Minibinder designs against a Bacillaceae ankyrin repeat domain-containing protein

Target sequence: MDYLKLLRAENVSGLDEYLETHDVNEEINEQSLLYWAVYENNFAFTQRLIHHGVNINKKDKLGRTALHIACYFGFYDIAELLLQHHAIADDTCFERASKGWDGHYQSEVIDLLREYVQ

Starting minibinder: MSEEERELLRRLERLEGSLERHIHFGRFEGEPPDSELYVATEAELIEAIEATERQLEEARRRRAASQ

Predicted complex (target, then binder):
Amino acid sequence: MDYLKLLRAENVSGLDEYLETHDVNEEINEQSLLYWAVYENNFAFTQRLIHHGVNINKKDKLGRTALHIACYFGFYDIAELLLQHHAIADDTCFERASKGWDGHYQSEVIDLLREYVQ
Amino acid sequence: MSEEERELLRRLERLEGSLERHIHFGRFEGEPPDSELYVATEAELIEAIEATERQLEEARRRRAASQ
């Protein structure tokens, strides 16, 4: 069973089956399952991984979290979901939202981040 | 348009967006665009798009045949 194939086919029931025999915190191609779900803008997979107890604040080898990726790409709904489940809104989140992938300042994501910075 | 066709079109839009962002991410975030992982991911997204396009065309033919 191939996680990335399940992700790209949007097969949520297949994900539940996959996680019966795989660690929710495993890495594929040096990135977490959560990283891939967020990278490909898959809200349903992101939500399901959280349900299975994924480590939301896991950093890749470049120090990036899933929330950093969501901020960079401007994925508001995914960023909100991650924050609601205790993703850490740090300075890098603000930098990524300010200098987003399309060069635009993401004011809605910035406002969202401000609600969760304590 | 059928429910299957709508679902496949949404999936195609998501995959195409993922490919565009992947290409841009390699260009602007310091990931080398010629690394094995970067190139493999690009190829896999293209393959997923092509598979989805084939499924959409098949769904359109099934609907046309039933009308």
């Amino acid at each position: 069973m191939d996680y990335l194939k399940l992700l790209r086919a949007e097969n949520v029931s297949g994900l539940d089956e996959y996680l019966e025999t795989h660690d929710v915190n495993e890495e594929i191609n040096e990135q977490s399952l959560l990283y891939w779900a967020v990278y490909e803008n898959n809200f349903a997979f992101t939500q399901r991984l959280i349900h299975h107890g994924v480590n939301i604040n896991k950093k890749d080898k470049l120090g990036r979290t899933a929330l950093h990726i969501a901020c960079y790409f401007g994925f508001y709904d995914i960023a909100e979901l991650l924050l609601q489940h205790h993703a850490i809104a740090d300075d890098t989140c603000f930098e990524r939202a300010s200098k987003g992938w399309d060069g635009h300042y993401q004011s809605e994501v910035i406002d969202l981040l401000r609600e969760y910075v304590q | 348009m059928s429910e299957e066709e709508r679902e496949l079109l949404r999936r195609l839009e998501r995959l195409e967006g993922s490919l565009e962002r992947h290409i841009h991410f390699g260009r602007f975030e310091g990931e080398p665009p010629d690394s094995e992982l970067y190139v493999a991911t690009e190829a896999e997204l293209i393959e997923a798009i092509e598979a989805t396009e084939r499924q959409l065309e098949e769904a359109r033919r099934r609907r046309a045949a039933s009308q």

All structures and binding outcomes here are predictions drawn from modelled interfaces, and none was measured.

The first design swapped Arg11Ala, Arg14Glu, Arg21Trp and Glu31Trp into the starting binder, its parent, and was expected to bind far more weakly. It could not be placed reliably on the target. In the parent, Arg11 and Arg14 on helix 1 formed salt bridges with target Glu10, and loop residue Glu31 formed one with target Arg64. The swaps removed these charge pairs and probably set Glu14 against a like charge.

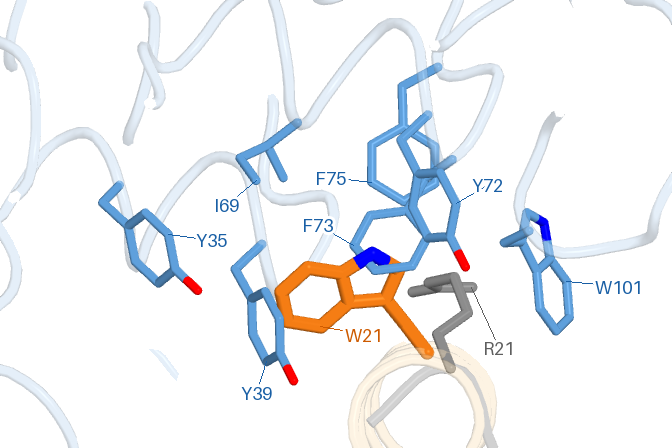
Arg21Trp laid onto the parent's pose near target Phe73, Phe75 and Trp101, with the old side chain gray, the new one orange and target residues blue. Only one of the repeated predictions is pictured each time, with dashes for its possible hydrogen bonds; the text follows the consensus of the predictions, so the two can differ.

Together, Leu15Val, His22Gln, Glu29Trp and Leu37Ile sharply reduced predicted binding and left the pose uncertain. Binder His22 had lain against target Tyr39 and hydrogen-bonded to it, while Glu29 in the loop had paired with target Arg96. Glutamine can hydrogen-bond but has no ring, and tryptophan has no charge, so either swap may have contributed.

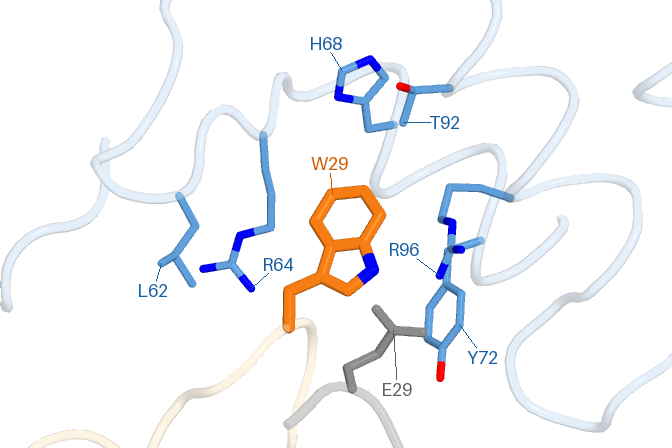
Glu29Trp with target Arg64, Tyr72 and Arg96.

With Arg11Tyr, Ser18Gly and Glu44Leu, the binder was predicted to hold the target much less strongly, and no dependable pose emerged. The parent's Arg11 and Ser18 had hydrogen-bonded to the target backbone at Ala9 and Glu40 respectively, and Glu44 on helix 2 had formed a salt bridge with target Arg8. Glycine offers no hydroxyl and tends to loosen a helix, and leucine cannot pair with a charge.

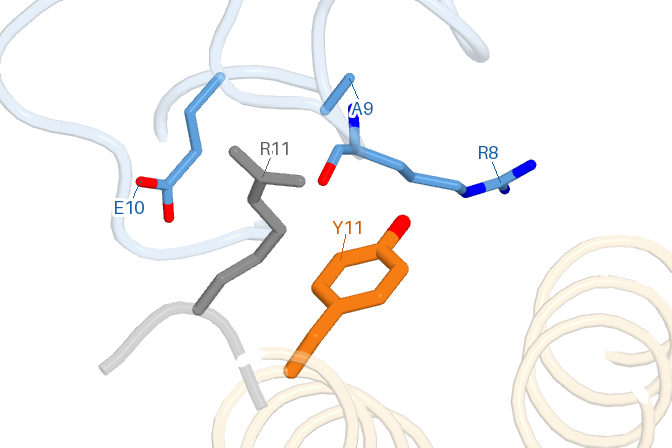
Arg11Tyr with target Arg8, Ala9 and Glu10.

Predicted binding for Arg11His, Arg21Lys and His24Arg was far worse than the parent's. The model did not settle on a placement. Binder Arg21 had rested against target Phe73, Phe75 and Trp101, an aromatic patch that suits arginine's flat, charged end. Lysine keeps the charge without that shape, though the shorter His11 or longer Arg24 could also have been responsible.

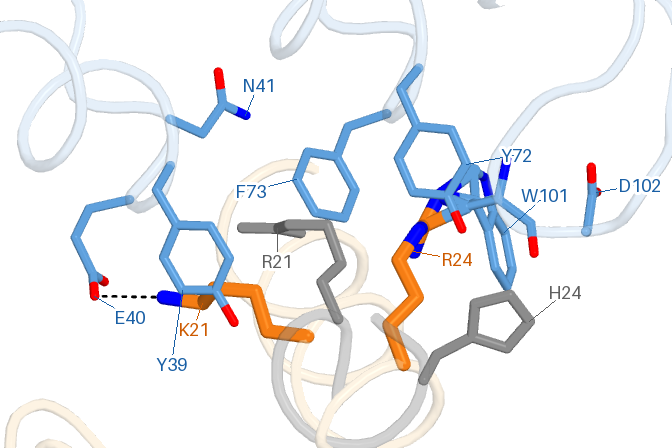
Arg21Lys and His24Arg with target Tyr72, Phe73, Trp101 and Asp102.

The design with Arg14Leu, Arg21Gln, Phe28Met and Glu29Arg was expected to bind far more weakly, and its position on the target was unresolved. Binder Phe28 had only grazed target Tyr72, so the other swaps seemed likelier causes. They took positive charge away from target Glu10 and the aromatic patch, and put it where Glu29 had paired with target Arg96.

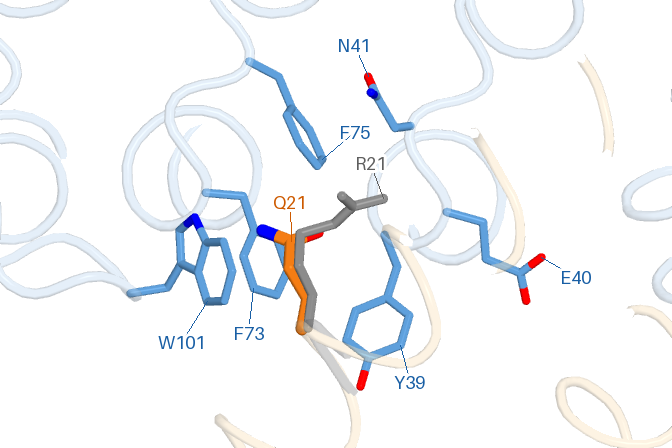
Arg21Gln laid onto the parent's pose near target Phe73, Phe75 and Trp101.

The combined effect of Arg14Ile, Leu15Gln and Phe25Ser was a large drop in predicted binding, with no trustworthy pose. In the parent, Phe25 on helix 1 sat among target Tyr39, Arg64, Ile69, Tyr72 and Phe73. A small, polar serine would probably leave that largely hydrophobic pocket unfilled. The parent's Arg14 salt bridge and Leu15 packing against target Arg8 were disturbed as well.

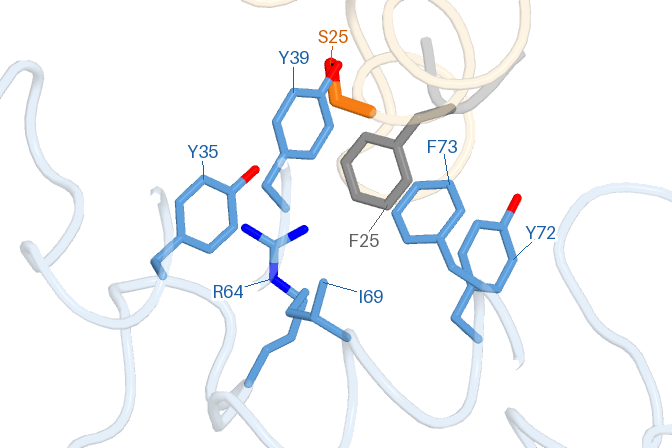
Phe25Ser with target Tyr39, Ile69, Tyr72 and Phe73.

Given Arg14Asn, Arg21Phe, Glu31Trp and Leu37His, the binder was predicted to attach much less strongly. Its pose was too uncertain to show new contacts. Phenylalanine at binder position 21 might seem a match for the target's aromatic patch, but it lacks arginine's attraction between a positive charge and ring faces. The simultaneous loss of the Arg14 and Glu31 charges prevented a firm conclusion.

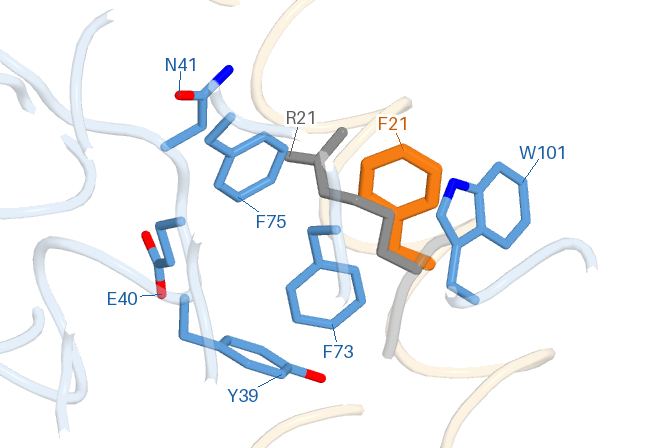
Arg21Phe with target Phe73, Phe75 and Trp101.

For His24Ala, Phe28Arg, Thr41Ile and Glu58Ala, predicted binding was better than the parent's. Binder His24 had hydrogen-bonded to the backbone of target Trp101. Ala24 kept only the packing against that residue, and Arg28, a helical turn along, took over the hydrogen bond in place of Phe28's faint contact with target Tyr72. On helix 2, Ile41 met target Trp36 as threonine had, but with a more hydrophobic surface, while position 58 made no lasting contact either way. No swap could be credited alone, and all four were carried into the new parent.

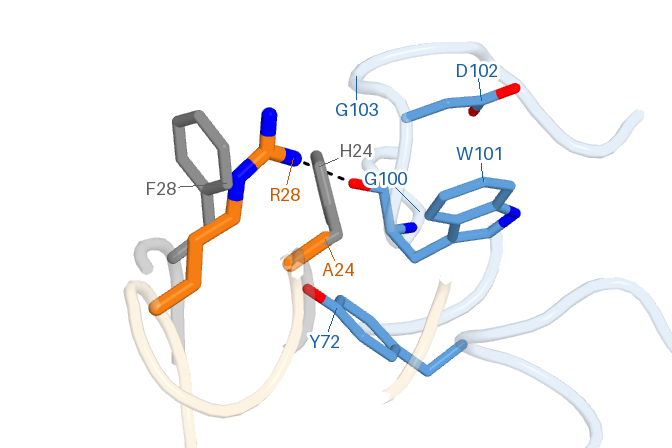
Phe28Arg and His24Ala with target Tyr72, Trp101 and Asp102.

The design carrying Phe25Leu, Arg28Lys, Glu29Asp and Glu44Asp was expected to bind far more weakly than this parent. Its pose shifted. Leu25 touched target Ile69 and Tyr72 but lost the phenylalanine's contacts with Tyr39 and Phe73. Lys28 left the target's Trp101 backbone and paired with its Glu95. Asp29 paired with target Arg64 as well as Arg96, and Asp44 kept the bridge to target Arg8. Meanwhile the unchanged binder Arg11 lost its hold on target Ala9 and Glu10. The new salt bridges apparently could not make up for the lost ring packing and hydrogen bonds.

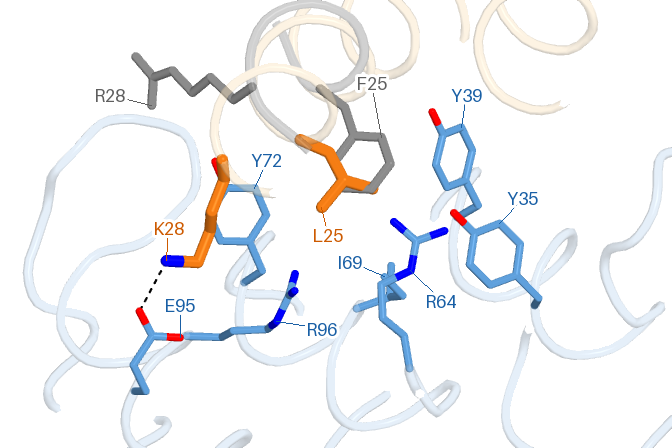
Phe25Leu and Arg28Lys with target Tyr39, Ile69, Tyr72, Glu95 and Arg96.

Ala24Trp and Ile41Asp together cut predicted binding steeply, and the binder found no reliable placement. The parent's Ala24 and Ile41 had packed against target Trp101 and Trp36 respectively. A bulky tryptophan may have crowded the first site, and aspartate would have put a charge against a hydrophobic ring at the second.

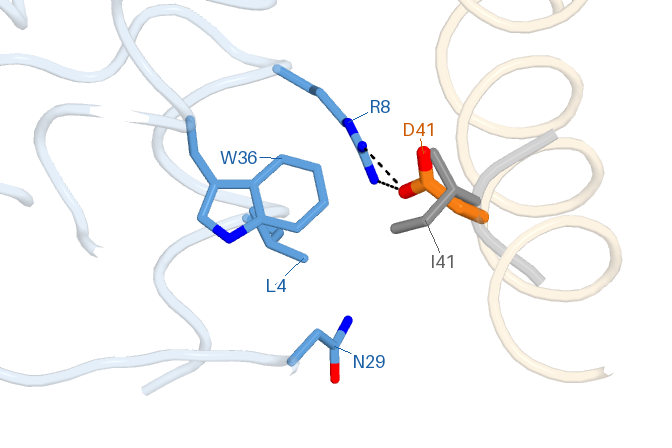
Ile41Asp with target Leu4, Arg8, Asn29 and Trp36.

Once changed by Glu20Leu, Arg21Lys, His22Met and Glu29Tyr, the binder was predicted to bind much less strongly. No clear pose was obtained. Binder Glu20 and Arg21 had both touched target Trp101, and lysine again lacked arginine's flat end. Methionine was also a poor substitute for His22's hydrogen bond to target Tyr39, and tyrosine could not keep Glu29's salt bridge.

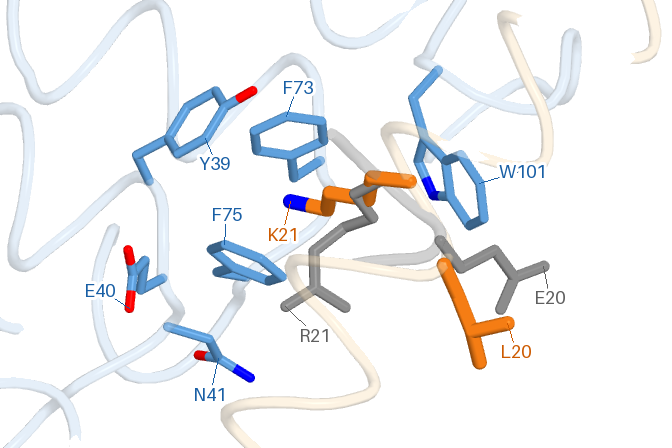
Arg21Lys and Glu20Leu laid onto the parent's pose near target Phe73, Phe75 and Trp101.

With Leu15Pro and Arg21Asn, predicted binding was far poorer than the parent's, and the pose was undetermined. Proline in the middle of helix 1, where Leu15 had leaned on target Arg8, probably disrupted the helix's backbone hydrogen bonds. Asparagine was likely too short to cover the aromatic patch as Arg21 had.

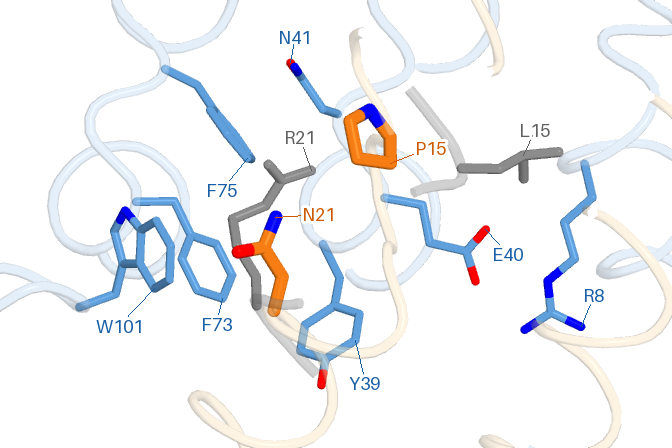
Arg21Asn and Leu15Pro laid onto the parent's pose near target Arg8, Phe73, Phe75 and Trp101.

The design with Ser18Thr and Pro33Phe was expected to bind more tightly than the parent. Thr18 on helix 1 kept serine's packing and backbone hydrogen bond at target Glu40. In the loop, Pro33 had made no consistent contact, whereas Phe33 lay against target Tyr35, Trp36 and Tyr39. That added aromatic packing was a plausible source of the gain, although the swaps were not tried separately. Both were kept in the new parent.

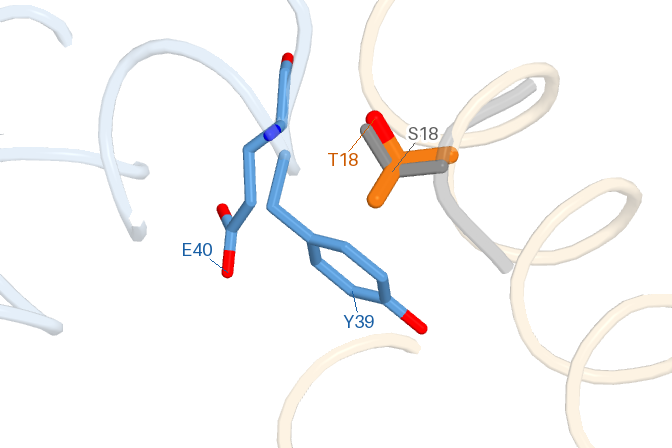
Ser18Thr with target Tyr39 and Glu40.

Pro32Thr, Ala40Lys and Ala43Leu jointly raised predicted binding. Thr32 in the loop packed against target Arg64, as proline had. On helix 2, Lys40 only brushed target Asn29, which the alanine had not reached, and Leu43, like Ala43, had no persistent target contact. These contacts did not explain the improvement. The design became the parent with all three swaps.

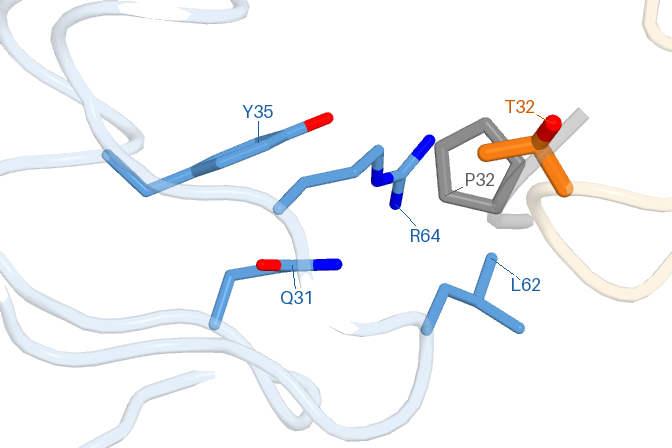
Pro32Thr with target Gln31, Tyr35, Leu62 and Arg64.

After Glu20Gln, Arg21Pro, Arg28Thr and Leu37Ile, the binder was predicted to grip the target much less strongly, with no credible pose. The parent's Glu20, Arg21 and Arg28 had all engaged target Trp101. Proline probably distorted helix 1 as well as removing Arg21's packing, and threonine was likely too short to make Arg28's hydrogen bond.

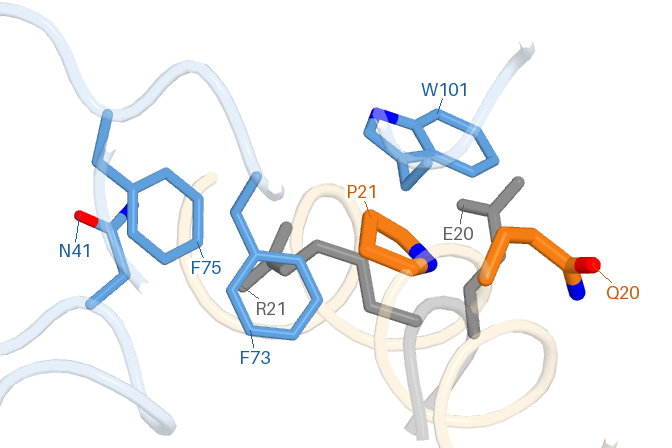
Arg21Pro and Glu20Gln with target Phe73, Phe75 and Trp101.

For Glu29Gln and Leu37Ala, predicted binding was far worse than the parent's, and the placement was again uncertain. By this stage binder Glu29 made only glancing contact with target Tyr72, while Leu37 on helix 2 packed against target Asn29. Shortening the leucine may have left a gap or weakened support for the nearby loop, but such modest contacts did not readily account for so large a loss.

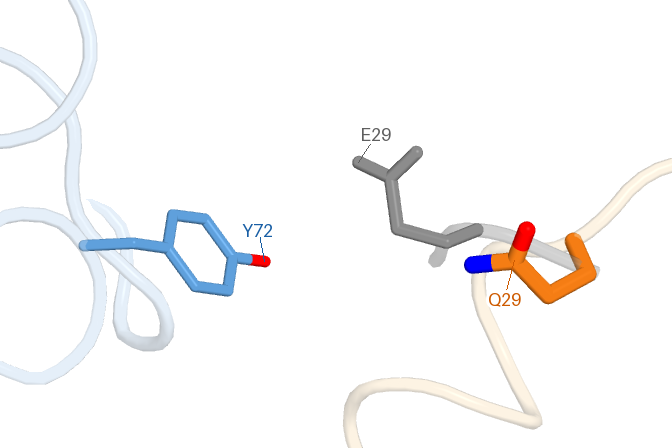
Glu29Gln laid onto the parent's pose near target Tyr72.

The best design overall carried His24Ala, Phe28Arg, Thr41Ile, Glu58Ala, Ser18Thr, Pro33Phe, Pro32Thr, Ala40Lys and Ala43Leu. It was predicted to bind far better than the starting binder, and its interface was modelled with confidence.

Final minibinder: MSEEERELLRRLERLEGTLERHIAFGRREGETFDSELYVKIELELIEAIEATERQLEAARRRRAASQ

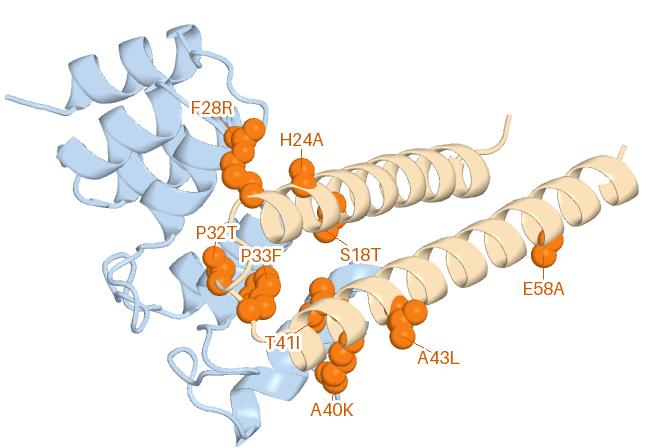
The whole final complex, with the target pale blue, the binder pale orange and side chains that differ from the start shown as orange spheres.

The predictions favored a binder that covered the target's exposed aromatic rings. That meant phenylalanine at binder position 25 against target Tyr39, Tyr72 and Phe73, phenylalanine at 33 against Tyr35, Trp36 and Tyr39, and a hydrophobic residue such as isoleucine at 41 against Trp36. Binder Arg21 lay on target Phe73, Phe75 and Trp101, and a small residue at 24 accompanied an Arg28 that reached the Trp101 backbone.

Around this core, the favored polar contacts were binder Arg11 and Arg14 with target Glu10 and nearby backbone, a hydroxyl at binder position 18 with the target Glu40 backbone, and binder His22 with target Tyr39. Target Arg8 was met by the binder's Glu44, Leu15, Leu45 and Ala48, and target Asn29 by its Leu37.

The predictions disfavored designs that replaced binder Arg11, Arg14, Arg21, Glu29 or Leu37, shrank Phe25 or Arg28, put proline within helix 1, or combined bulk at 24 with an acid at 41. Because every design changed several residues, these preferences were inferred from combinations rather than established one position at a time.